# A helical minibinder against ribose 5-phosphate isomerase B

The starting design is a 69-residue minibinder that lays its second and third helices against ribose 5-phosphate isomerase B from Bacteroidota. All structures and binding changes described here are computed, not measured.

Target sequence: MTLNPQALLIAIGSDHAGYDLKAHLVGYINELDIKCIDKGCFSSERADYSDYGHAVSLGILNKEADLGILICGSGNGIAMTANKHKGIRAAVCWNNEVAALAKQHNNANILVLPARFISLEEAQKCVDRFLNETFEGGRHEQRVQKIDIK

Starting design: RRYMSPELVRRKLRDFRRLVDEAKRGMSPEQAAAAEEMFRNTEEFARSGKSTEKGFEFVVERFKNQVRN

Predicted starting complex, target first:
Amino acid sequence: MTLNPQALLIAIGSDHAGYDLKAHLVGYINELDIKCIDKGCFSSERADYSDYGHAVSLGILNKEADLGILICGSGNGIAMTANKHKGIRAAVCWNNEVAALAKQHNNANILVLPARFISLEEAQKCVDRFLNETFEGGRHEQRVQKIDIK
Amino acid sequence: RRYMSPELVRRKLRDFRRLVDEAKRGMSPEQAAAAEEMFRNTEEFARSGKSTEKGFEFVVERFKNQVRN
């Protein structure tokens, strides 16, 4: 049991396929009184997912944000990009139950959403679970510690 | 967006105070101090006049989840 009295700070990013969902989620997170740093992209025009995967990952590693949200069409490219960074655990989540487990079991620090395969309502539930659930520790701690390359 | 009235803030803080006080009965001194800090930070923001009902309830739910784990 760990109580953290400090407010959350979220970094969020997407390519063009995730732009609309990102804009809605930024509004949703602001309604929760949570500070959200939008790393881009900033229009629906073509944008490369890797630029934003790196920007959010570095934001977390540099302690500019506590958690990240990344969005692209399938979620895969932007998640692969984020997961190249040691200490980043980005999880592609297609429903809220997967999002809860990503935090509870895998201590994910980035939620990745597949914009082309998830409704806005379900994406909001994923955000709710990711932000509200806590890492369970115990046997999961050992497994999570093996994720990074030596 | 839609900020809570001072009257609603006062009622929400009263309810959250009761929740925190009840949860502290099972806590170590260090955990109890962290719970009080969380309450104080929530109270400060809520009394600023810029807290929404959704944001307040998010903090309460987060507290409940942290205590449960």
């Amino acid at each position: 049991m760990t109580l953290n009295p400090q407010a959350l700070l979220i970094a969020i990013g997407s390519d063009h396929a995730g732009y609309d969902l990102k804009a809605h989620l930024v509004g949703y997170i602001n309604e929760l009184d949570i500070k959200c740093i939008d790393k881009g992209c900033f229009s629906s025009e073509r944008a490369d997912y890797s630029d934003y995967g790196h920007a959010v990952s570095l934001g977390i590693l540099n302690k500019e944000a506590d958690l990240g949200i990344l969005i692209c069409g399938s979620g895969n490219g932007i998640a692969m990009t984020a997961n190249k960074h040691k200490g980043i655990r980005a999880a592609v989540c297609w429903n809220n139950e997967v999002a809860a487990l990503a935090k509870q079991h895998n201590n994910a620090n980035i939620l990745v959403l597949p914009a082309r395969f998830i409704s806005l309502e379900e994406a909001q539930k994923c955000v709710d679970r990711f932000l509200n659930e806590t890492f369970e520790g115990g046997r999961h701690e050992q497994r999570v510690q093996k994720i990074d390359i030596k | 967006r839609r900020y809570m009235s001072p009257e609603l803030v006062r009622r929400k803080l009263r309810d959250f105070r009761r929740l925190v006080d009840e949860a502290k009965r099972g806590m170590s001194p260090e955990q109890a101090a962290a719970a009080e800090e969380m309450f104080r930070n929530t109270e400060e923001f809520a009394r600023s006049g810029k807290s929404t009902e959704k944001g307040f309830e998010f903090v309460v739910e987060r507290f409940k989840n942290q205590v449960r784990n």

The binder surrounds the target's N-terminal segment. Its Gln31 lies against target Met1, its Met27, Phe63 and Gln66 gather around target Leu3, and its Glu37 and Met38 cover target Pro5. Binder Phe58 rests on a patch formed by target Leu32, Ile34, Leu131 and Asn132, while binder Thr52 hydrogen-bonds to target Glu31 and Asp33.

Every mutation is made in the binder and judged against the working design, the best one so far.

## The N-terminal segment and its neighbouring patch

The pair p.Met27Leu/p.Glu57Asp yields a binder predicted to grip about as firmly as the starting design. Binder residue 27 trades target Leu3 for Met1, and binder Asn69 loses its backbone hydrogen bond to that methionine. Neither acid at binder position 57 makes steady contact. The pair is not kept.

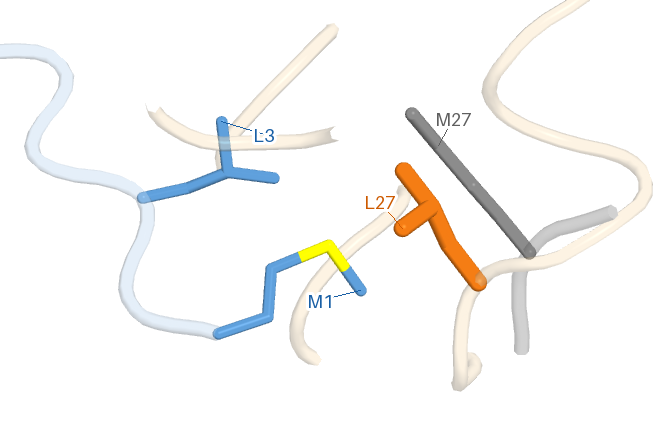
The p.Met27Leu mutation beside target Met1 and Leu3, with the old side chain gray, the new one orange and target residues blue. In every panel, a dashed line is a polar contact in that particular model; only those that persist from model to model count as bonds in the text.

With p.Ala34Ile/p.Ala35Trp present, the modelled hold loosens greatly. Both alanines graze target Leu3, and the variant has no reliable pose. The added bulk may crowd this segment, though neither mutation can be blamed alone.

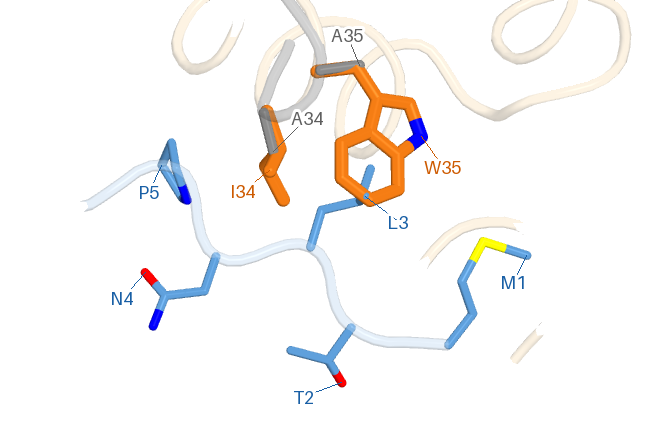
The p.Ala34Ile/p.Ala35Trp variant laid onto the earlier pose, with target Met1 through Pro5.

For p.Phe58Tyr/p.Glu61Gln, the predicted strength of binding shrinks, and the binder's placement becomes uncertain. Binder Phe58 occupies a largely nonpolar patch, whereas its Glu61 only brushes target Asn132. The cost of burying a hydroxyl is a plausible cause, but it is not tested separately.

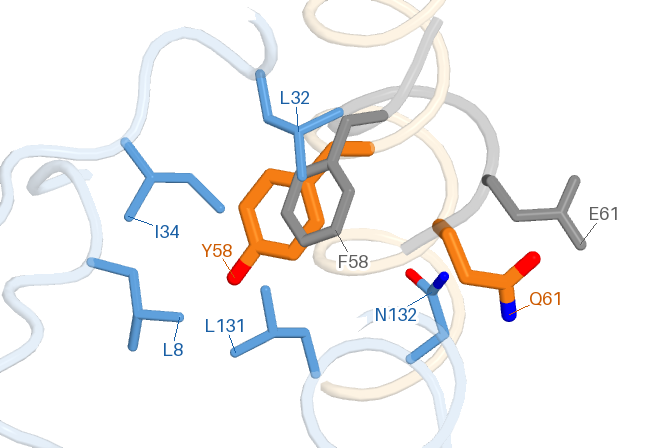
The p.Phe58Tyr/p.Glu61Gln pair with target Leu8, Leu32, Ile34, Leu131 and Asn132.

Under p.Met38Tyr, the computed affinity hardly moves. Tyrosine covers target Pro5 as methionine does. Binder Lys54 gains a salt bridge to target Asp128, perhaps offsetting the loss of binder Met27's contact with target Leu3 and of binder Thr52's backbone-mediated bonds to target Glu31 and Asp33. Methionine stays.

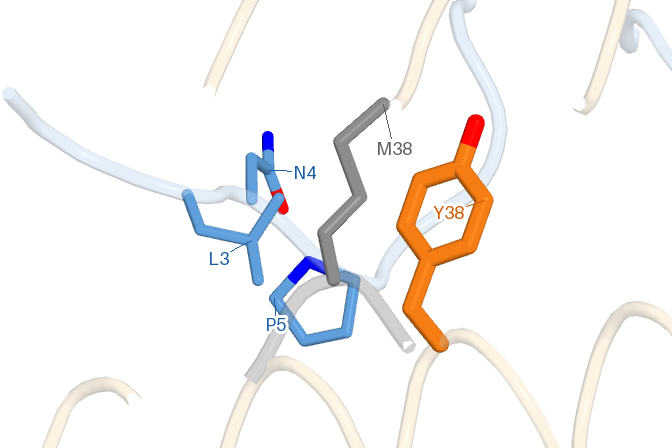
The p.Met38Tyr mutation with target Leu3, Asn4 and Pro5.

Built from the same design, p.Asn65Tyr/p.Val67Ala is predicted to be the weaker binder. Binder Asn65 hydrogen-bonds to the backbone of target Asn132, and binder Val67 skims target Met1 and Leu3. Losing either interaction could matter, but the new pose is too uncertain to tell.

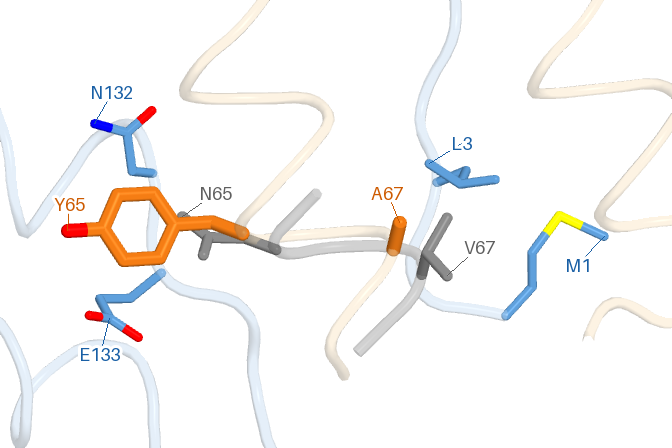
The p.Asn65Tyr/p.Val67Ala pair with target Met1, Leu3, Asn132 and Glu133.

The p.Glu37Thr mutation yields a binder expected to grip less firmly, with no dependable placement. The original glutamate leans on target Pro5. Threonine, shorter and branched at its β-carbon, may reach the proline less well or unsettle the second helix.

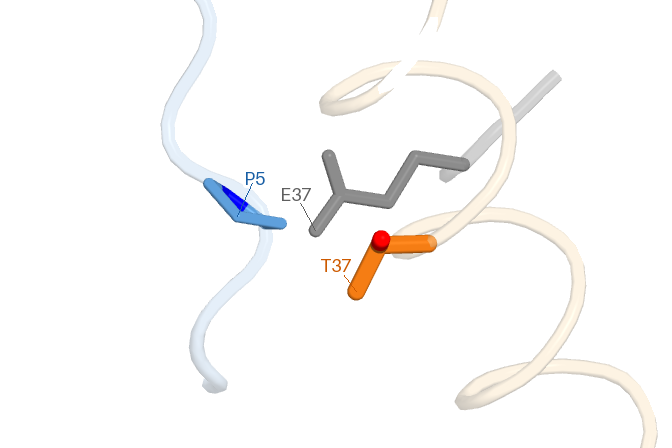
The p.Glu37Thr mutation beside target Pro5.

With p.Phe45Leu/p.Phe63Tyr in place, the modelled hold stays about the same. Binder Leu45 keeps only a trace of the ring's contact with target Asp33, while binder Tyr63 still meets target Leu3. The pair is tolerated but not adopted.

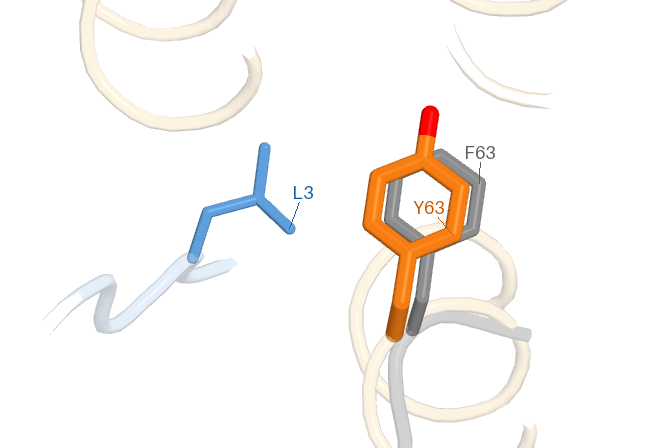
The p.Phe63Tyr mutation beside target Leu3.

## The polar rim

For p.Glu61Leu, the predicted strength of binding grows. Where glutamate scarcely reaches target Asn132, leucine packs against it. Leucine favours helices and has no charge to desolvate, so it probably extends the surface that binder Phe58 already covers. It joins the working design.

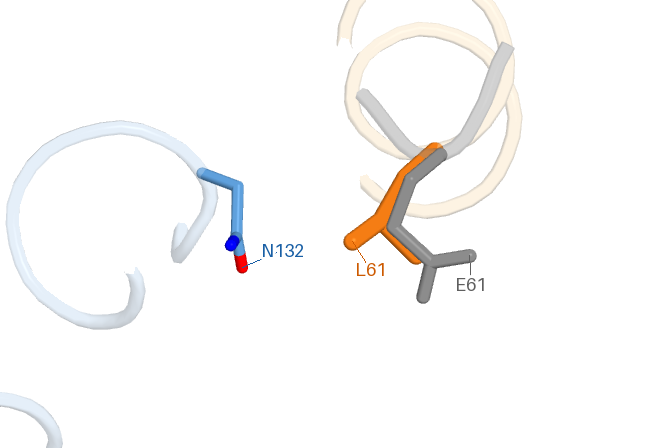
The p.Glu61Leu mutation beside target Asn132.

Under p.Glu37Leu, the computed affinity is essentially unmoved. In the working design, glutamate both touches target Pro5 and hydrogen-bonds to target Gln6. Leucine keeps only the proline contact, which suggests that the bond is dispensable. Glutamate is retained.

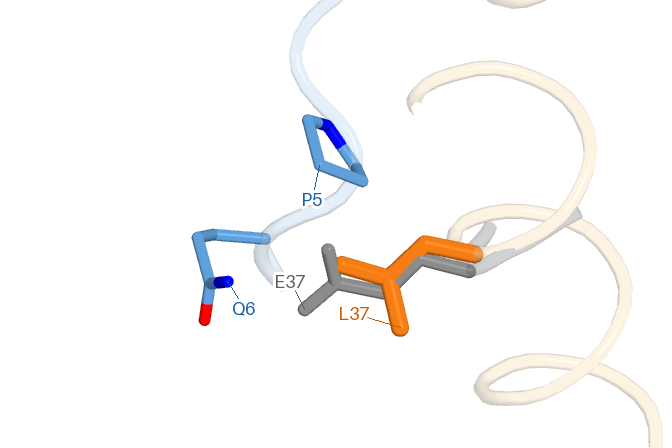
The p.Glu37Leu mutation with target Pro5 and Gln6.

The p.Arg1Asp variant is modelled as a weaker binder than the working design. Binder Arg1 forms a salt bridge with target Asp33 and a hydrogen bond to the backbone of target Asn30. Aspartate makes no lasting contact, as expected of a short acid near another acid.

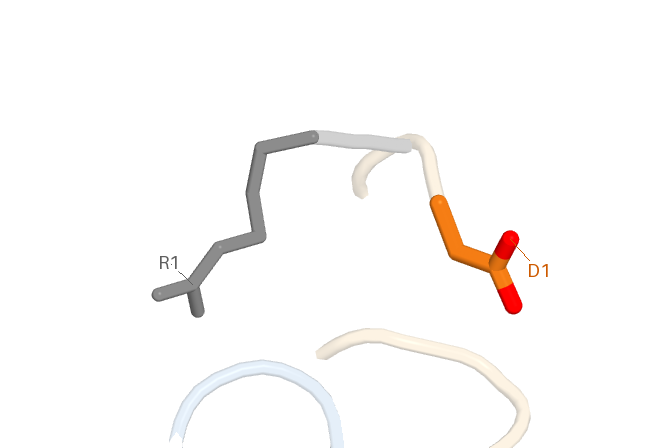
The p.Arg1Asp mutation, with the old binder laid onto the new pose and no target residue close enough to draw.

The p.Arg1Lys mutation yields a binder predicted to grip more firmly. Lysine preserves both of arginine's interactions and adds packing and a further hydrogen bond with target Asn30. Its compact charged tip may fit better than the broad guanidinium group. The working design now carries Lys1 and Leu61.

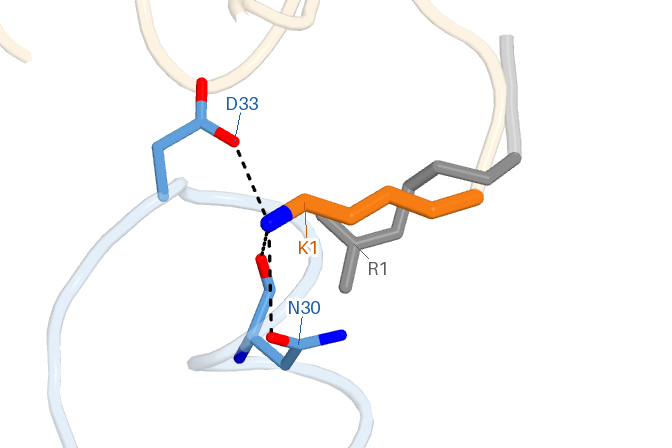
The p.Arg1Lys mutation with target Asn30 and Asp33.

## Around target Met1, Leu3 and Pro5

When p.Ala35Val/p.Lys50Gly is present, the modelled hold loosens sharply. Before and after, binder residue 35 only grazes target Leu3, and binder residue 50 target Asp33. The surrounding contacts rearrange, however: binder Glu37 and Met38 leave target Pro5, binder Val59 takes it up, and binder Met38 replaces Met27 on target Leu3. This suggests a shifted fit, which either mutation might cause.

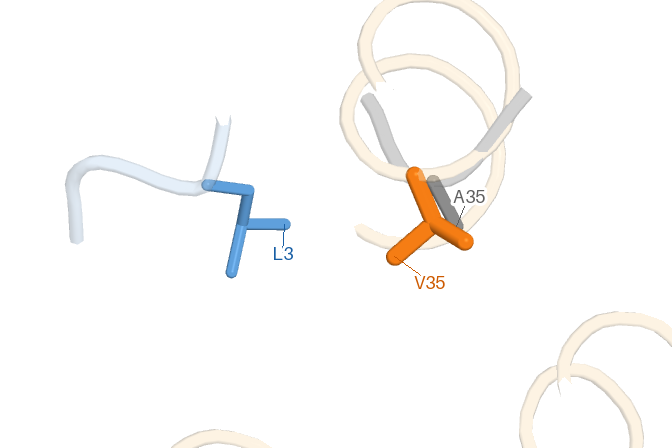
The p.Ala35Val mutation beside target Leu3.

For p.Met38Tyr, now made alongside binder Lys1 and Leu61, predicted binding shrinks greatly. Methionine sits on target Pro5, but the tyrosine variant cannot be placed with confidence. The contacts do not explain why a previously neutral mutation is so costly here.

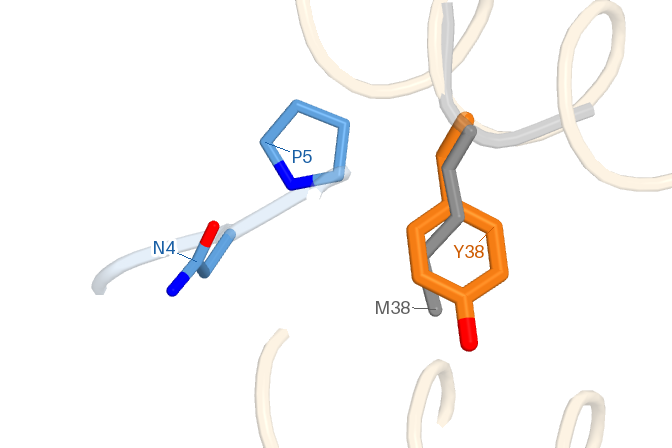
The p.Met38Tyr variant laid onto the earlier pose, with target Asn4 and Pro5.

Under p.Met27Leu, the computed affinity stays about level. Binder Met27 now spans target Met1 and Leu3, whereas leucine merely brushes the latter. Binder Val67 and Asn69 also lose contacts with target Met1, and binder Lys1 loses a bond to target Asn30, at little apparent cost.

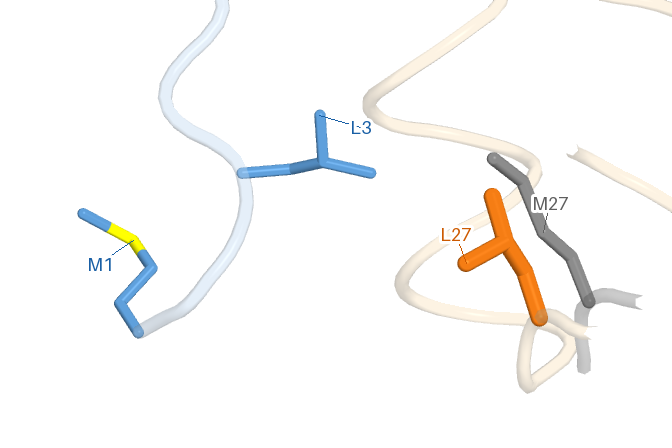
The p.Met27Leu mutation with target Met1 and Leu3.

Built from the same working design, p.Met27Ala is predicted to be neither clearly stronger nor weaker. Alanine keeps target Met1 but gives up Leu3, while binder Gln66 gains a backbone hydrogen bond with target Thr2. A long side chain seems optional here, though methionine stays.

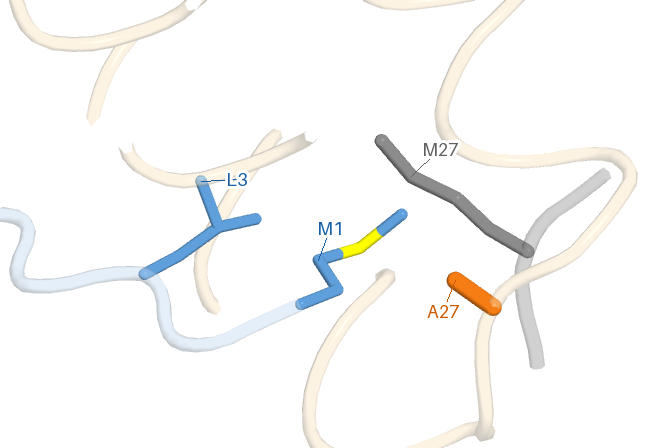
The p.Met27Ala mutation with target Met1 and Leu3.

The pair p.Met38Tyr/p.Val67Ala yields a binder expected to grip far less firmly, with no trustworthy pose. The original residues rest on target Pro5 and Met1, respectively. Since the tyrosine alone causes a large loss in this background, the alanine's share is unknown.

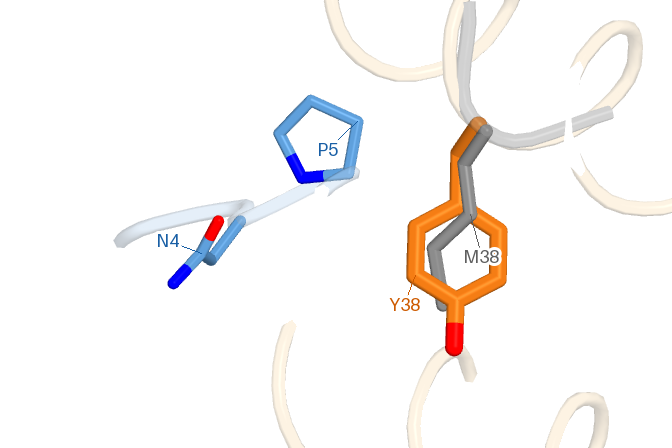
The p.Met38Tyr mutation with target Asn4 and Pro5, the variant laid onto the earlier pose.

## The flanks and the second helix

Provided p.Lys1Arg/p.Val67Thr is present, the modelled hold loosens. The restored arginine barely reaches target Asn30 and makes no salt bridge, while binder residue 67 moves from target Met1 to Leu3. The loss agrees with the earlier preference for lysine, although threonine may contribute.

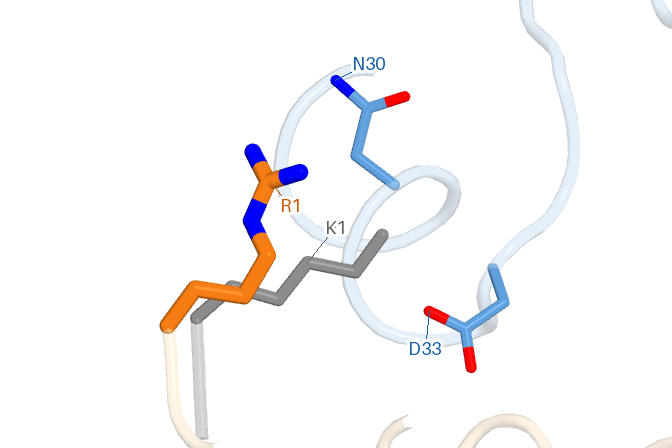
The p.Lys1Arg mutation with target Asn30 and Asp33.

For p.Glu37Ile/p.Asn65Ser, the predicted strength of binding falls steeply. Isoleucine still meets target Pro5. Serine keeps the bond to the backbone of target Asn132 but exchanges the one to its side chain for a bond to target Thr134. These modest changes hardly explain the drop, though isoleucine shares the β-branching of the threonine that fares poorly at the same position.

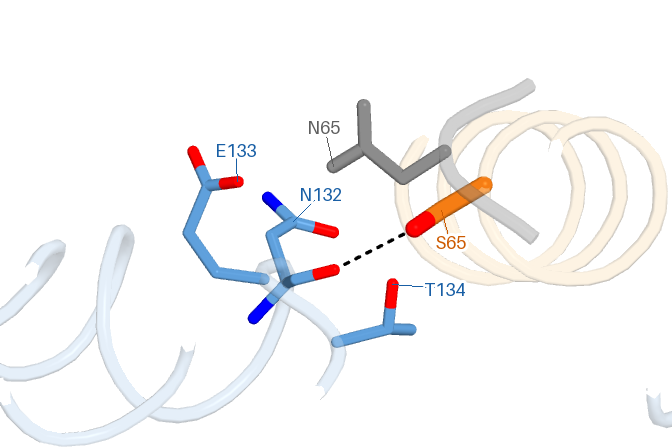
The p.Asn65Ser mutation with target Asn132, Glu133 and Thr134.

Under p.Ala34Leu/p.Met38Tyr, the computed affinity moves upward. Binder Leu34 reaches both target Leu3 and Pro5, where alanine meets only Leu3, and binder Tyr38 adds target Asn4 to its proline contact. Binder Phe58 meanwhile lets go of target Leu32. Because tyrosine alone is strongly unfavourable in this background, leucine may help seat the segment against the ring, although leucine is never tested alone. Both mutations are kept.

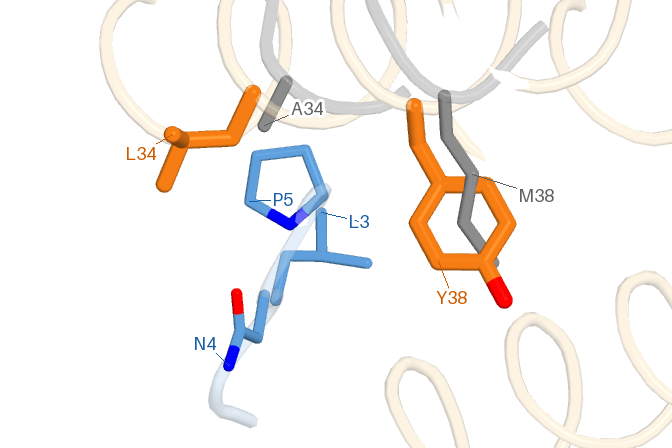
The p.Ala34Leu/p.Met38Tyr pair with target Leu3, Asn4 and Pro5.

## The whole interface

The best design carries p.Arg1Lys/p.Ala34Leu/p.Met38Tyr/p.Glu61Leu. Its interface is modelled with confidence, and it is predicted to bind far better than the starting design.

Final design: KRYMSPELVRRKLRDFRRLVDEAKRGMSPEQAALAEEYFRNTEEFARSGKSTEKGFEFVVLRFKNQVRN

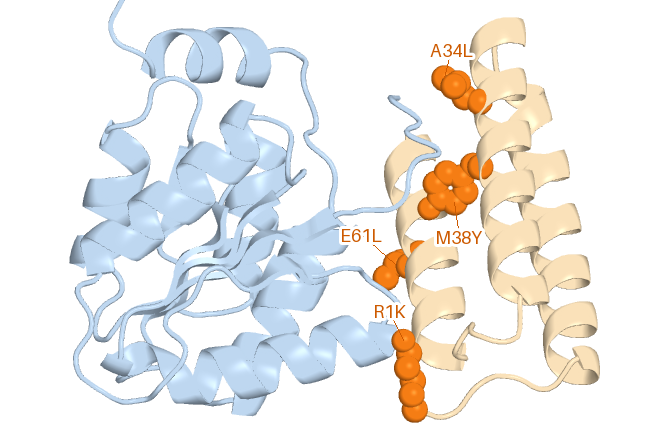
The final complex, with the target pale blue, the binder pale orange and side chains that differ from the start as orange spheres.

The predictions favour a binder that encloses target Leu3 and Pro5 in nonpolar surface, supplied here by binder Leu34 together with Tyr38, and by an aromatic ring at 63. Binder Asn41, Arg62 and Gln66 fasten the same segment through hydrogen bonds to its backbone. Around target Asn132, the favoured binder residues are Phe58 and Leu61 for packing and Asn65 for hydrogen bonding. Target Asn30 and Asp33 call for a positive charge at binder position 1, preferably lysine. Binder position 27 tolerates smaller side chains, and 37 accepts glutamate or leucine.

The predictions disfavour an acid at binder position 1, threonine at 37 and, once Lys1 and Leu61 are present, Tyr38 without Leu34. Larger residues at 35, isoleucine at 37, tyrosine at 58 and replacements for Asn65 or Val67 also deserve caution, although the evidence against them comes only from paired mutations.